Nanobody mutations against a DUF4240 domain-containing protein

The target was a DUF4240 domain-containing protein. Its binding site was mostly helical and mixed acidic side chains with aromatic ones. Nothing was measured: every structure was computed, and every binding outcome was inferred from those structures.

Target sequence: MKNYYFFLSFFLILSAAGFSQNKTTNTDELVTSTDSIVDAPKINLDSIQFKASSEMLDEEKYWAIIEKSIKETTNQEDQEIFLVSEIEHLSPKEMIGFRLRTDKLLFDSYTSNLWCANYVISNGASEDGFDYFRCWLISRGKEAFYKTQETPDYLVNLVGNEPEVHDFEGFWYVGMNAFKNMTHKDAEAYIDYENFKTNDENYPILEFNWNVDEPKTMEVICPVLFKKFWKK

Starting nanobody: QVQLVESGGGLVQAGGSLRLSCAASGSISRYPALGWYRQAPGKQRELVAAIFSDGTTNYADSVKGRFTLSRDNAKNTVYLQMNSLKPEDTAVYYCNVRYMRQYWGQGTQVTVSS

Modelled complex:
Amino acid sequence: MKNYYFFLSFFLILSAAGFSQNKTTNTDELVTSTDSIVDAPKINLDSIQFKASSEMLDEEKYWAIIEKSIKETTNQEDQEIFLVSEIEHLSPKEMIGFRLRTDKLLFDSYTSNLWCANYVISNGASEDGFDYFRCWLISRGKEAFYKTQETPDYLVNLVGNEPEVHDFEGFWYVGMNAFKNMTHKDAEAYIDYENFKTNDENYPILEFNWNVDEPKTMEVICPVLFKKFWKK
Amino acid sequence: QVQLVESGGGLVQAGGSLRLSCAASGSISRYPALGWYRQAPGKQRELVAAIFSDGTTNYADSVKGRFTLSRDNAKNTVYLQMNSLKPEDTAVYYCNVRYMRQYWGQGTQVTVSS
Repeated sequence: MKNYYFFLSFFLILSAAGFSQNKTTNTDELVTSTDSIVDAPKINLDSIQFKASSEMLDEEKYWAIIEKSIKETTNQEDQEIFLVSEIEHLSPKEMIGFRLRTDKLLFDSYTSNLWCANYVISNGASEDGFDYFRCWLISRGKEAFYKTQETPDYLVNLVGNEPEVHDFEGFWYVGMNAFKNMTHKDAEAYIDYENFKTNDENYPILEFNWNVDEPKTMEVICPVLFKKFWKK
Repeated sequence: QVQLVESGGGLVQAGGSLRLSCAASGSISRYPALGWYRQAPGKQRELVAAIFSDGTTNYADSVKGRFTLSRDNAKNTVYLQMNSLKPEDTAVYYCNVRYMRQYWGQGTQVTVSS
């Protein structure tokens, strides 16, 4: 178990074991020399005059980071830790860009068909649950993400044999956690929402082409998943 | 999903003060940003003030020095103290939480008479 201090504890109470150094920022004058290596910010945003960004991380670079995390880890807890560590090597602009790319992919996957697939494999879904599911899907890599949107039955290759919820809320935080670790500032203050239009205000109003009271409408969308998981 | 309920709006004379409150149905300490927006008739909704998890704040230029944003994590409540109110501050004020999706309150009317 790697002791990345408090980041998982703040955001992953659900399943994380983390060790916290939750302190108000240490006074630099009172910090012993041994603490300066761990607690000092690595990047001073004011000295580089970093301003808010609306620029997404390059998509190919984004997916390379995700796919490396899949290759190097065997579970969500370790993958989350790995992702934070990898993103910490990026510039502050790129750390913001990682979060913005995640938001774009969450926006792009907000569809009636994908909602149906999640509903079937979980035997139900909530609005929050669908957000967490899409985080999980992104964490499975580029092929998983795009093929599932083209063909929802692709999920059969990613899930077990029983209905269950697939969620990864912690995935959404990894870029913000890296930014906080390196700068001691909240990433949210450095997002230019005026020029980045994939927030809630721009989400489509979905017209569902399926209905739980008419199960055939779900089966048409994802016949393999429906046969395997939907048990009336 | 968090629910947000605003209170404290009303009618006030120019130069007066109001304190808006936003009560959240759950812990507010987990969210990256909390704040207030406002929308005047015929205008786009605009940011008034935001507070971030590191304690820093942003204010619209039109309200700097007059409005103060604060929060009470124990009560899951965000406050907007509005002083030296002007007729131009007349608007519906909305509490906002930023997460994967944004959450909005129903709004509270503030009317500043000249």

Residues are numbered sequentially along each chain, not by an antibody scheme. Each round mutated the parent, meaning the best design up to that point.

Round 1. In the binder's CDR3, R became Y at position 101 and Q became A at position 102. R101 had formed salt bridges with target E127, D131 and D200, and Q102 had also contacted D200. In silico, the pair was expected to lower affinity sharply. The variant could not be placed reliably. Losing a positive charge among three acids was a plausible cause, though the mutations were not separated.

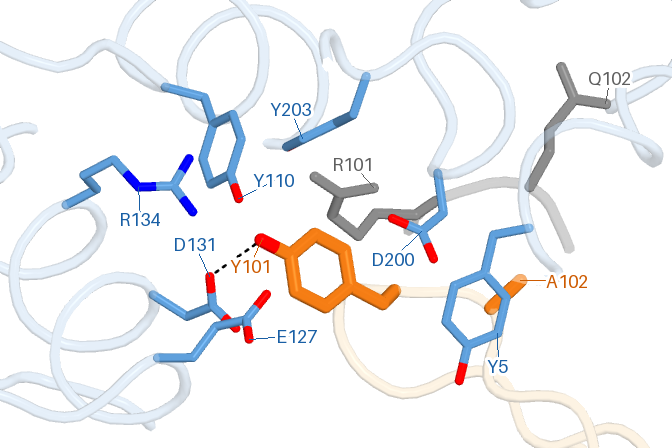
R to Y at position 101 and Q to A at position 102, with old side chains gray, new ones orange, and target residues including E127, D131 and D200 blue. Only one of the repeated predictions is pictured each time, with dashes for its possible hydrogen bonds; some don't hold up in repeat predictions, and the text doesn't count them.

Round 2. The mutations were R to L at position 98 and Y to P at position 99. R98 had rested against target E188 and Y193, while Y99 had hydrogen-bonded to target E169 and lain against W172 and Y173. The prediction was a large regression from the parent, with no dependable binding geometry. Both sets of contacts were at risk, and proline may also have distorted CDR3.

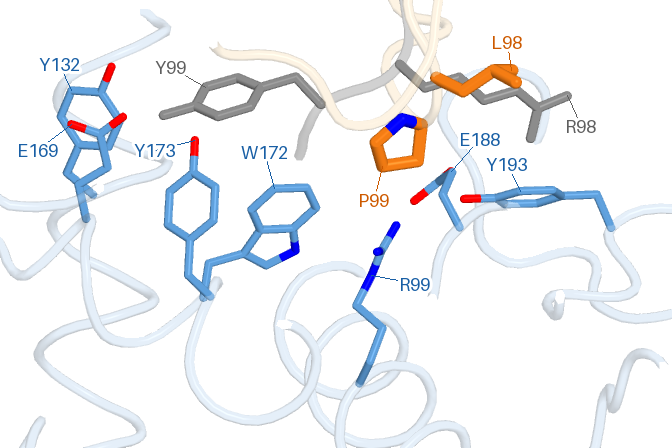
R to L at position 98 and Y to P at position 99, overlaid on the parent's pose near target E169, W172 and E188.

Round 3. CDR2 received F to M at position 52 and D to V at position 54. F52 had covered target D186, E188 and A189, and D54 had hydrogen-bonded to D186. Introduced into the parent, the pair produced a loss in predicted binding. M52 missed A189, V54 touched D186 without bonding, and binder S53 lost a hydrogen bond to D186. The thinner polar network probably contributed.

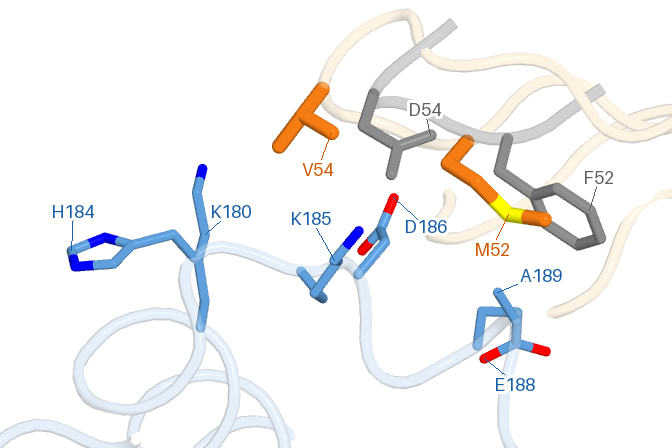
F to M at position 52 and D to V at position 54, beside target D186, E188 and A189.

Round 4. The single mutation was M to V at position 100, where methionine had nestled among target D131, Y132, C135, E169 and W172. It yielded a binder predicted to grip far less firmly than the parent. No trustworthy complex emerged, perhaps because valine was too small to fill this partly aromatic pocket.

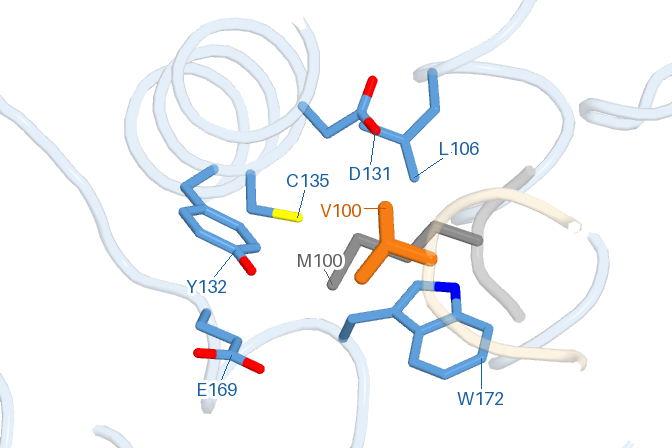
M to V at position 100, among target D131, Y132, C135 and W172.

Round 5. F to Y at position 52 accompanied S to Y at position 53. F52 had lain against target D186, E188 and A189, and S53 had hydrogen-bonded to D186. Computed affinity was about on par with the parent's. Y52 kept the same partners, Y53 only grazed D186, and binder Y103 lost its hydrogen bond to target D128. The serine's bonds appeared dispensable.

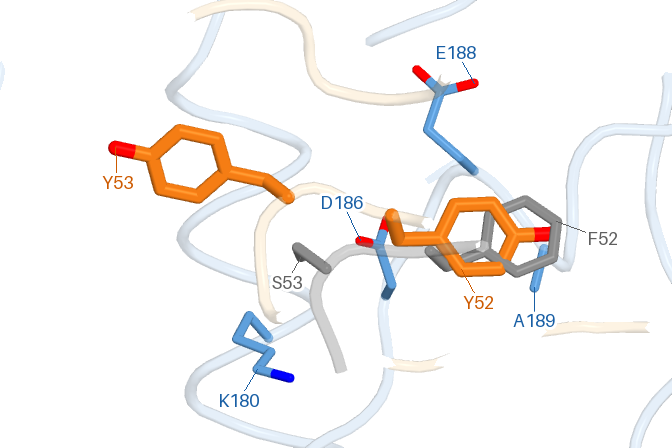
F to Y at position 52 and S to Y at position 53, near target D186, E188 and A189.

Round 6. F to Y at position 52 was paired with M to E at position 100. F52 had covered the target's D186 patch, and M100 had occupied the pocket by Y132 and W172. According to the model, the pair likely diminished binding greatly, and the binder's placement was uncertain. Since Y52 was tolerated in round 5, suspicion fell on putting a negative charge beside target D131 and E169.

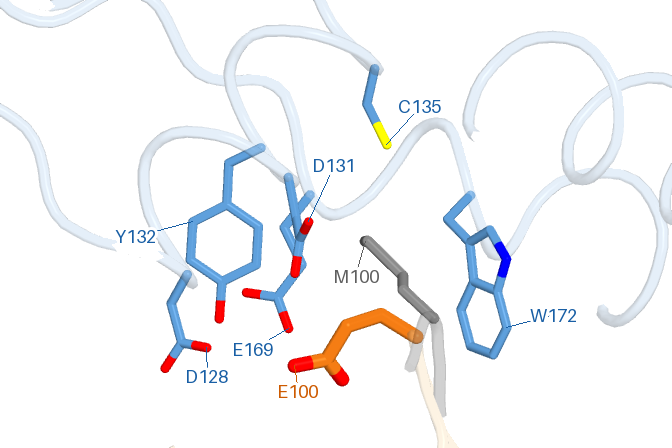
M to E at position 100, overlaid on the parent's pose near target D131, E169 and W172.

Round 7. Y to L at position 99 replaced the ring that had met target E169, W172 and Y173. In silico, it was expected to leave affinity about unchanged. L99 merely brushed W172 and Y173, and binder R30 lost its salt bridge to E169. New hydrogen bonds, from binder S53 to target K180 and binder Q102 to target E201, may have compensated.

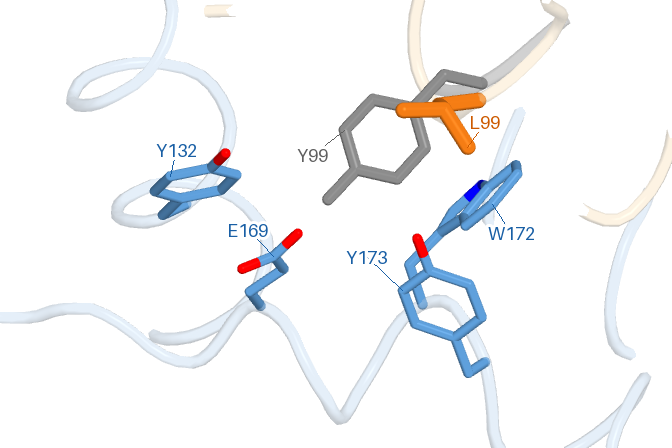
Y to L at position 99, near target E169, W172 and Y173.

Round 8. F to V at position 52 came with R to E at position 101. F52 had touched target D186, E188 and A189, and R101 had bridged to E127, D131 and D200. The computed result was a steep regression from the parent. The binder shifted, and V52 lost D186. E101 gained a salt bridge to target R134 but sat near D131, suggesting that the surrounding acids outweighed that one positive partner.

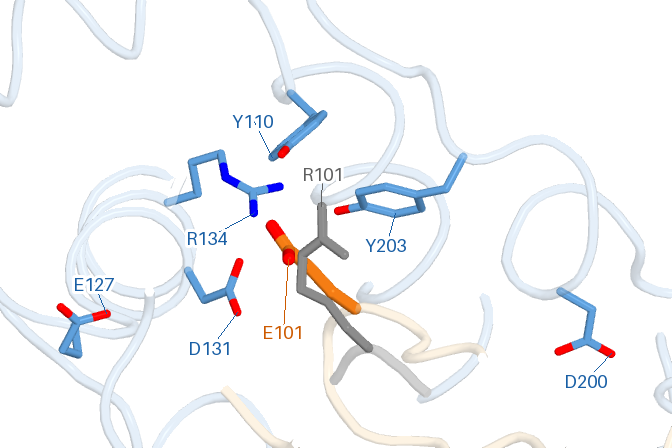
R to E at position 101, among target E127, D131, R134 and D200.

Round 9. The mutations were Y to I at position 99 and M to N at position 100, both of which had contacted target E169 and W172. In the parent, they produced a large loss in predicted binding, leaving no credible arrangement to inspect. Position 99 had accepted leucine, so the short, polar N100 was the likelier cause.

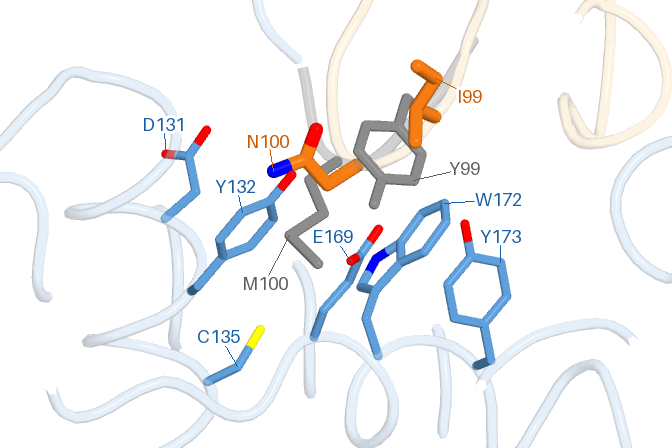
Y to I at position 99 and M to N at position 100, overlaid on the parent's pose near target Y132, E169 and W172.

Round 10. R to L at position 98 was combined with M to H at position 100. R98 had leaned on target E188 and Y193, and M100 on the pocket around Y132. The resulting binder was modelled to grip far less firmly than the parent, in no well-defined orientation. A rigid, polar ring may have suited the pocket poorly, but losing R98 could also have mattered.

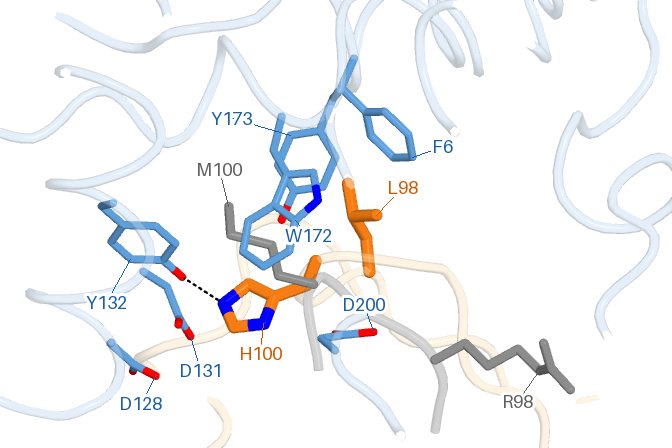
R to L at position 98 and M to H at position 100, with target D131, Y132 and W172.

Round 11. A to H at position 33, in CDR1, joined M to T at position 100. A33 had abutted target E188, and M100 had reached Y132 and W172. Computed affinity declined steeply relative to the parent, and the new contacts could not be trusted. Threonine is about as small as valine, which might have sufficed to explain this; the effect of H33 remained unknown.

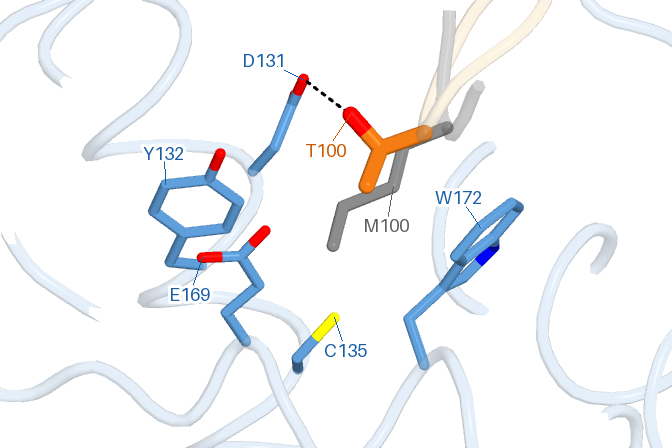
M to T at position 100, among target Y132, C135 and W172.

Round 12. F to L at position 52 and S to I at position 53 replaced two neighbours of target D186. According to the model, they likely had little effect on binding. The binder moved, and its R98 left target E188. L52 still met E188 and A189, while I53 skimmed D186. This part of CDR2 seemed fairly forgiving.

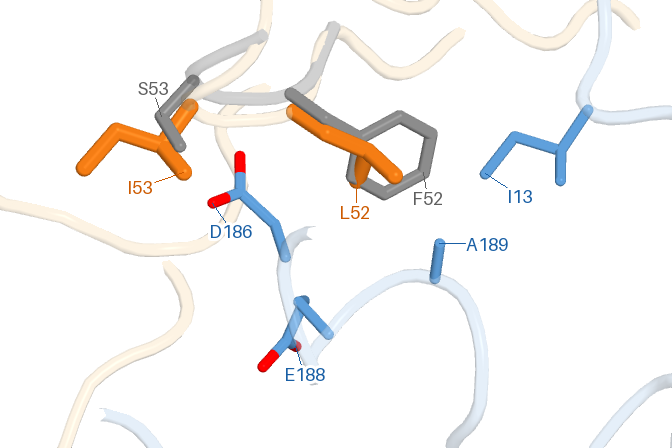
F to L at position 52 and S to I at position 53, with the parent overlaid on the new pose near target D186, E188 and A189.

Round 13. R to L at position 98 was tried with M to G at position 100, altering residues that had touched target E188 and Y193 and the Y132 pocket, respectively. In silico, the pair was expected to lower affinity greatly. No reliable complex was obtained. Glycine presumably left the pocket empty, though the share due to L98 was unresolved.

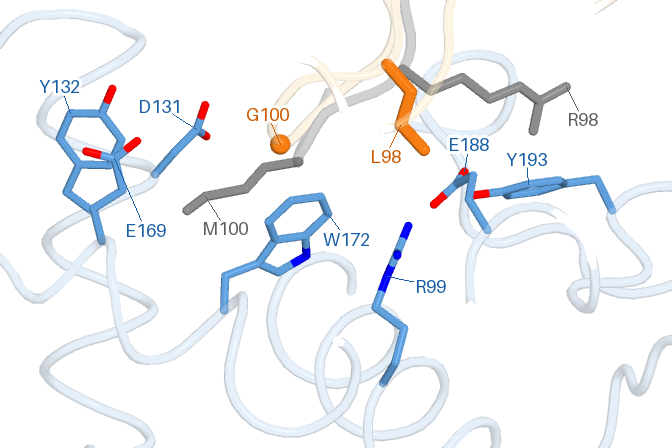
R to L at position 98 and M to G at position 100, overlaid on the parent's pose near target Y132, W172 and E188.

Round 14. The mutations were R to H at position 30 and R to L at position 101. R30 had formed a salt bridge with target E169, and R101 with E127, D131 and D200. The prediction was a major regression from the parent, with the binding geometry in doubt. Removing two positive charges probably weakened attraction to this acidic surface.

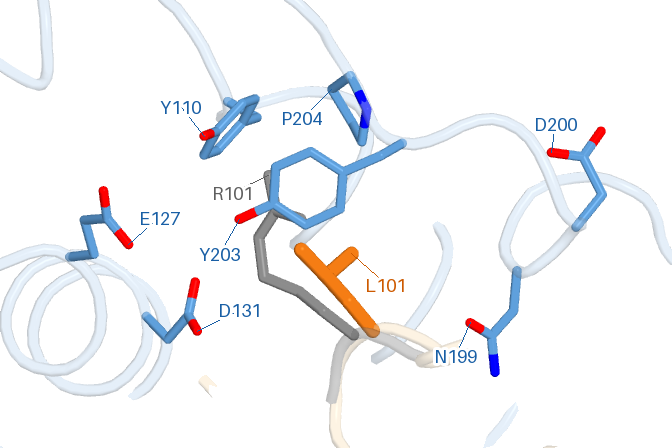
R to L at position 101, near target E127, D131 and D200.

Round 15. S to W at position 53 accompanied M to I at position 100. S53 had hydrogen-bonded to target D186, and M100 had filled the Y132 pocket. Introduced into the parent, the pair produced a gain in predicted binding and was the first to be carried forward. W53 lay against D186, I100 retained target D131, Y132 and W172, and binder Y99 gained a hydrogen bond to Y132. Isoleucine, one carbon larger than valine, may have supplied enough nonpolar bulk, but neither mutation could be credited alone.

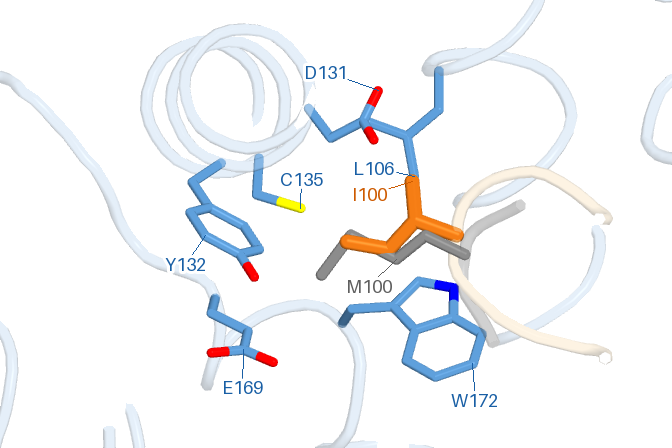
M to I at position 100, among target D131, Y132 and W172.

Round 16. The new parent received Y to H at position 99 and Q to N at position 102. Y99 had hydrogen-bonded to target Y132 and E169 and touched W172, while Q102 had rested on D200. This yielded a binder predicted to grip more firmly, and both mutations were kept. H99 stayed against Y132 and W172 and bonded to E169, whereas N102 only brushed target N199 and D200. The binder shifted and its I100 reached target L106, so the smaller side chains may have allowed closer seating.

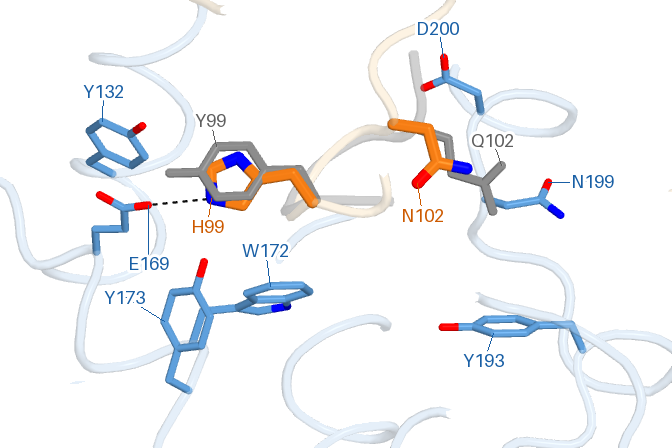
Y to H at position 99 and Q to N at position 102, near target Y132, E169, W172 and D200.

Round 17. The mutation was D to S at position 54. D54 had made a backbone hydrogen bond to target D186, with their negative charges close together. Computed affinity improved over the parent, and S54 was retained. It kept the backbone bond and added another hydrogen bond to D186, probably relieving repulsion as well. The binder moved again: its H99 and Y103 settled against target E169 and D128, respectively, while W53 no longer lay against D186.

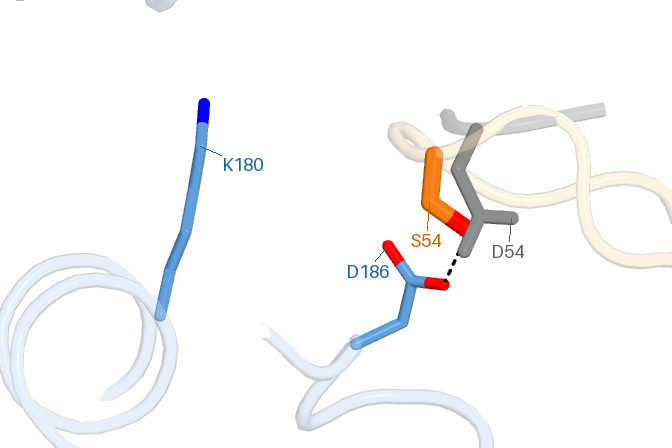
D to S at position 54, beside target K180 and D186.

The best design came from round 17 and carried W53, S54, H99, I100 and N102. It was predicted to bind far better than the starting nanobody, with a confidently modelled interface.

Final sequence: QVQLVESGGGLVQAGGSLRLSCAASGSISRYPALGWYRQAPGKQRELVAAIFWSGTTNYADSVKGRFTLSRDNAKNTVYLQMNSLKPEDTAVYYCNVRHIRNYWGQGTQVTVSS

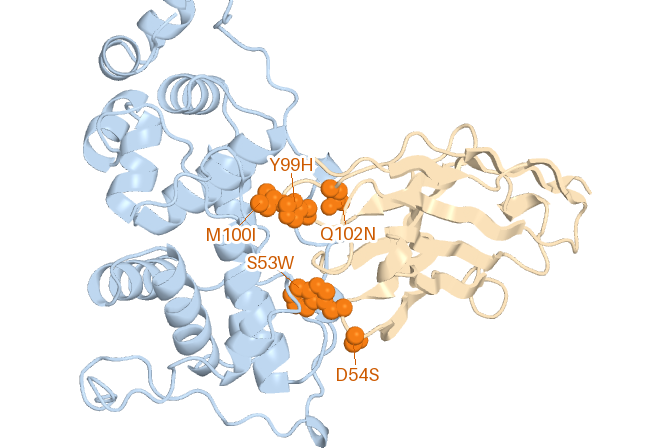
The whole final complex, with the target pale blue, the binder pale orange and side chains differing from the start as orange spheres.

The predictions favored a binder anchored through CDR3, with a sizeable nonpolar residue (I or M) at position 100 against target Y132 and W172, and arginine at 101 facing target E127 and D131. Position 99 was more permissive, ending as a histidine bonded to target E169 and Y173. Binder R30 and R98 ended in salt bridges with target E169 and E188, respectively, although neither was tested alone.

In CDR2, the predictions favored a small, neutral hydrogen-bond donor at position 54 beside target D186. They allowed aromatic or nonpolar bulk at 52 and 53, where the final W53 met target Y173, M176 and K180. The changes to avoid, by these predictions, were small, polar or charged residues at 100, loss of the positive charge at 101 and, less certainly, proline at 99 or valine at 54.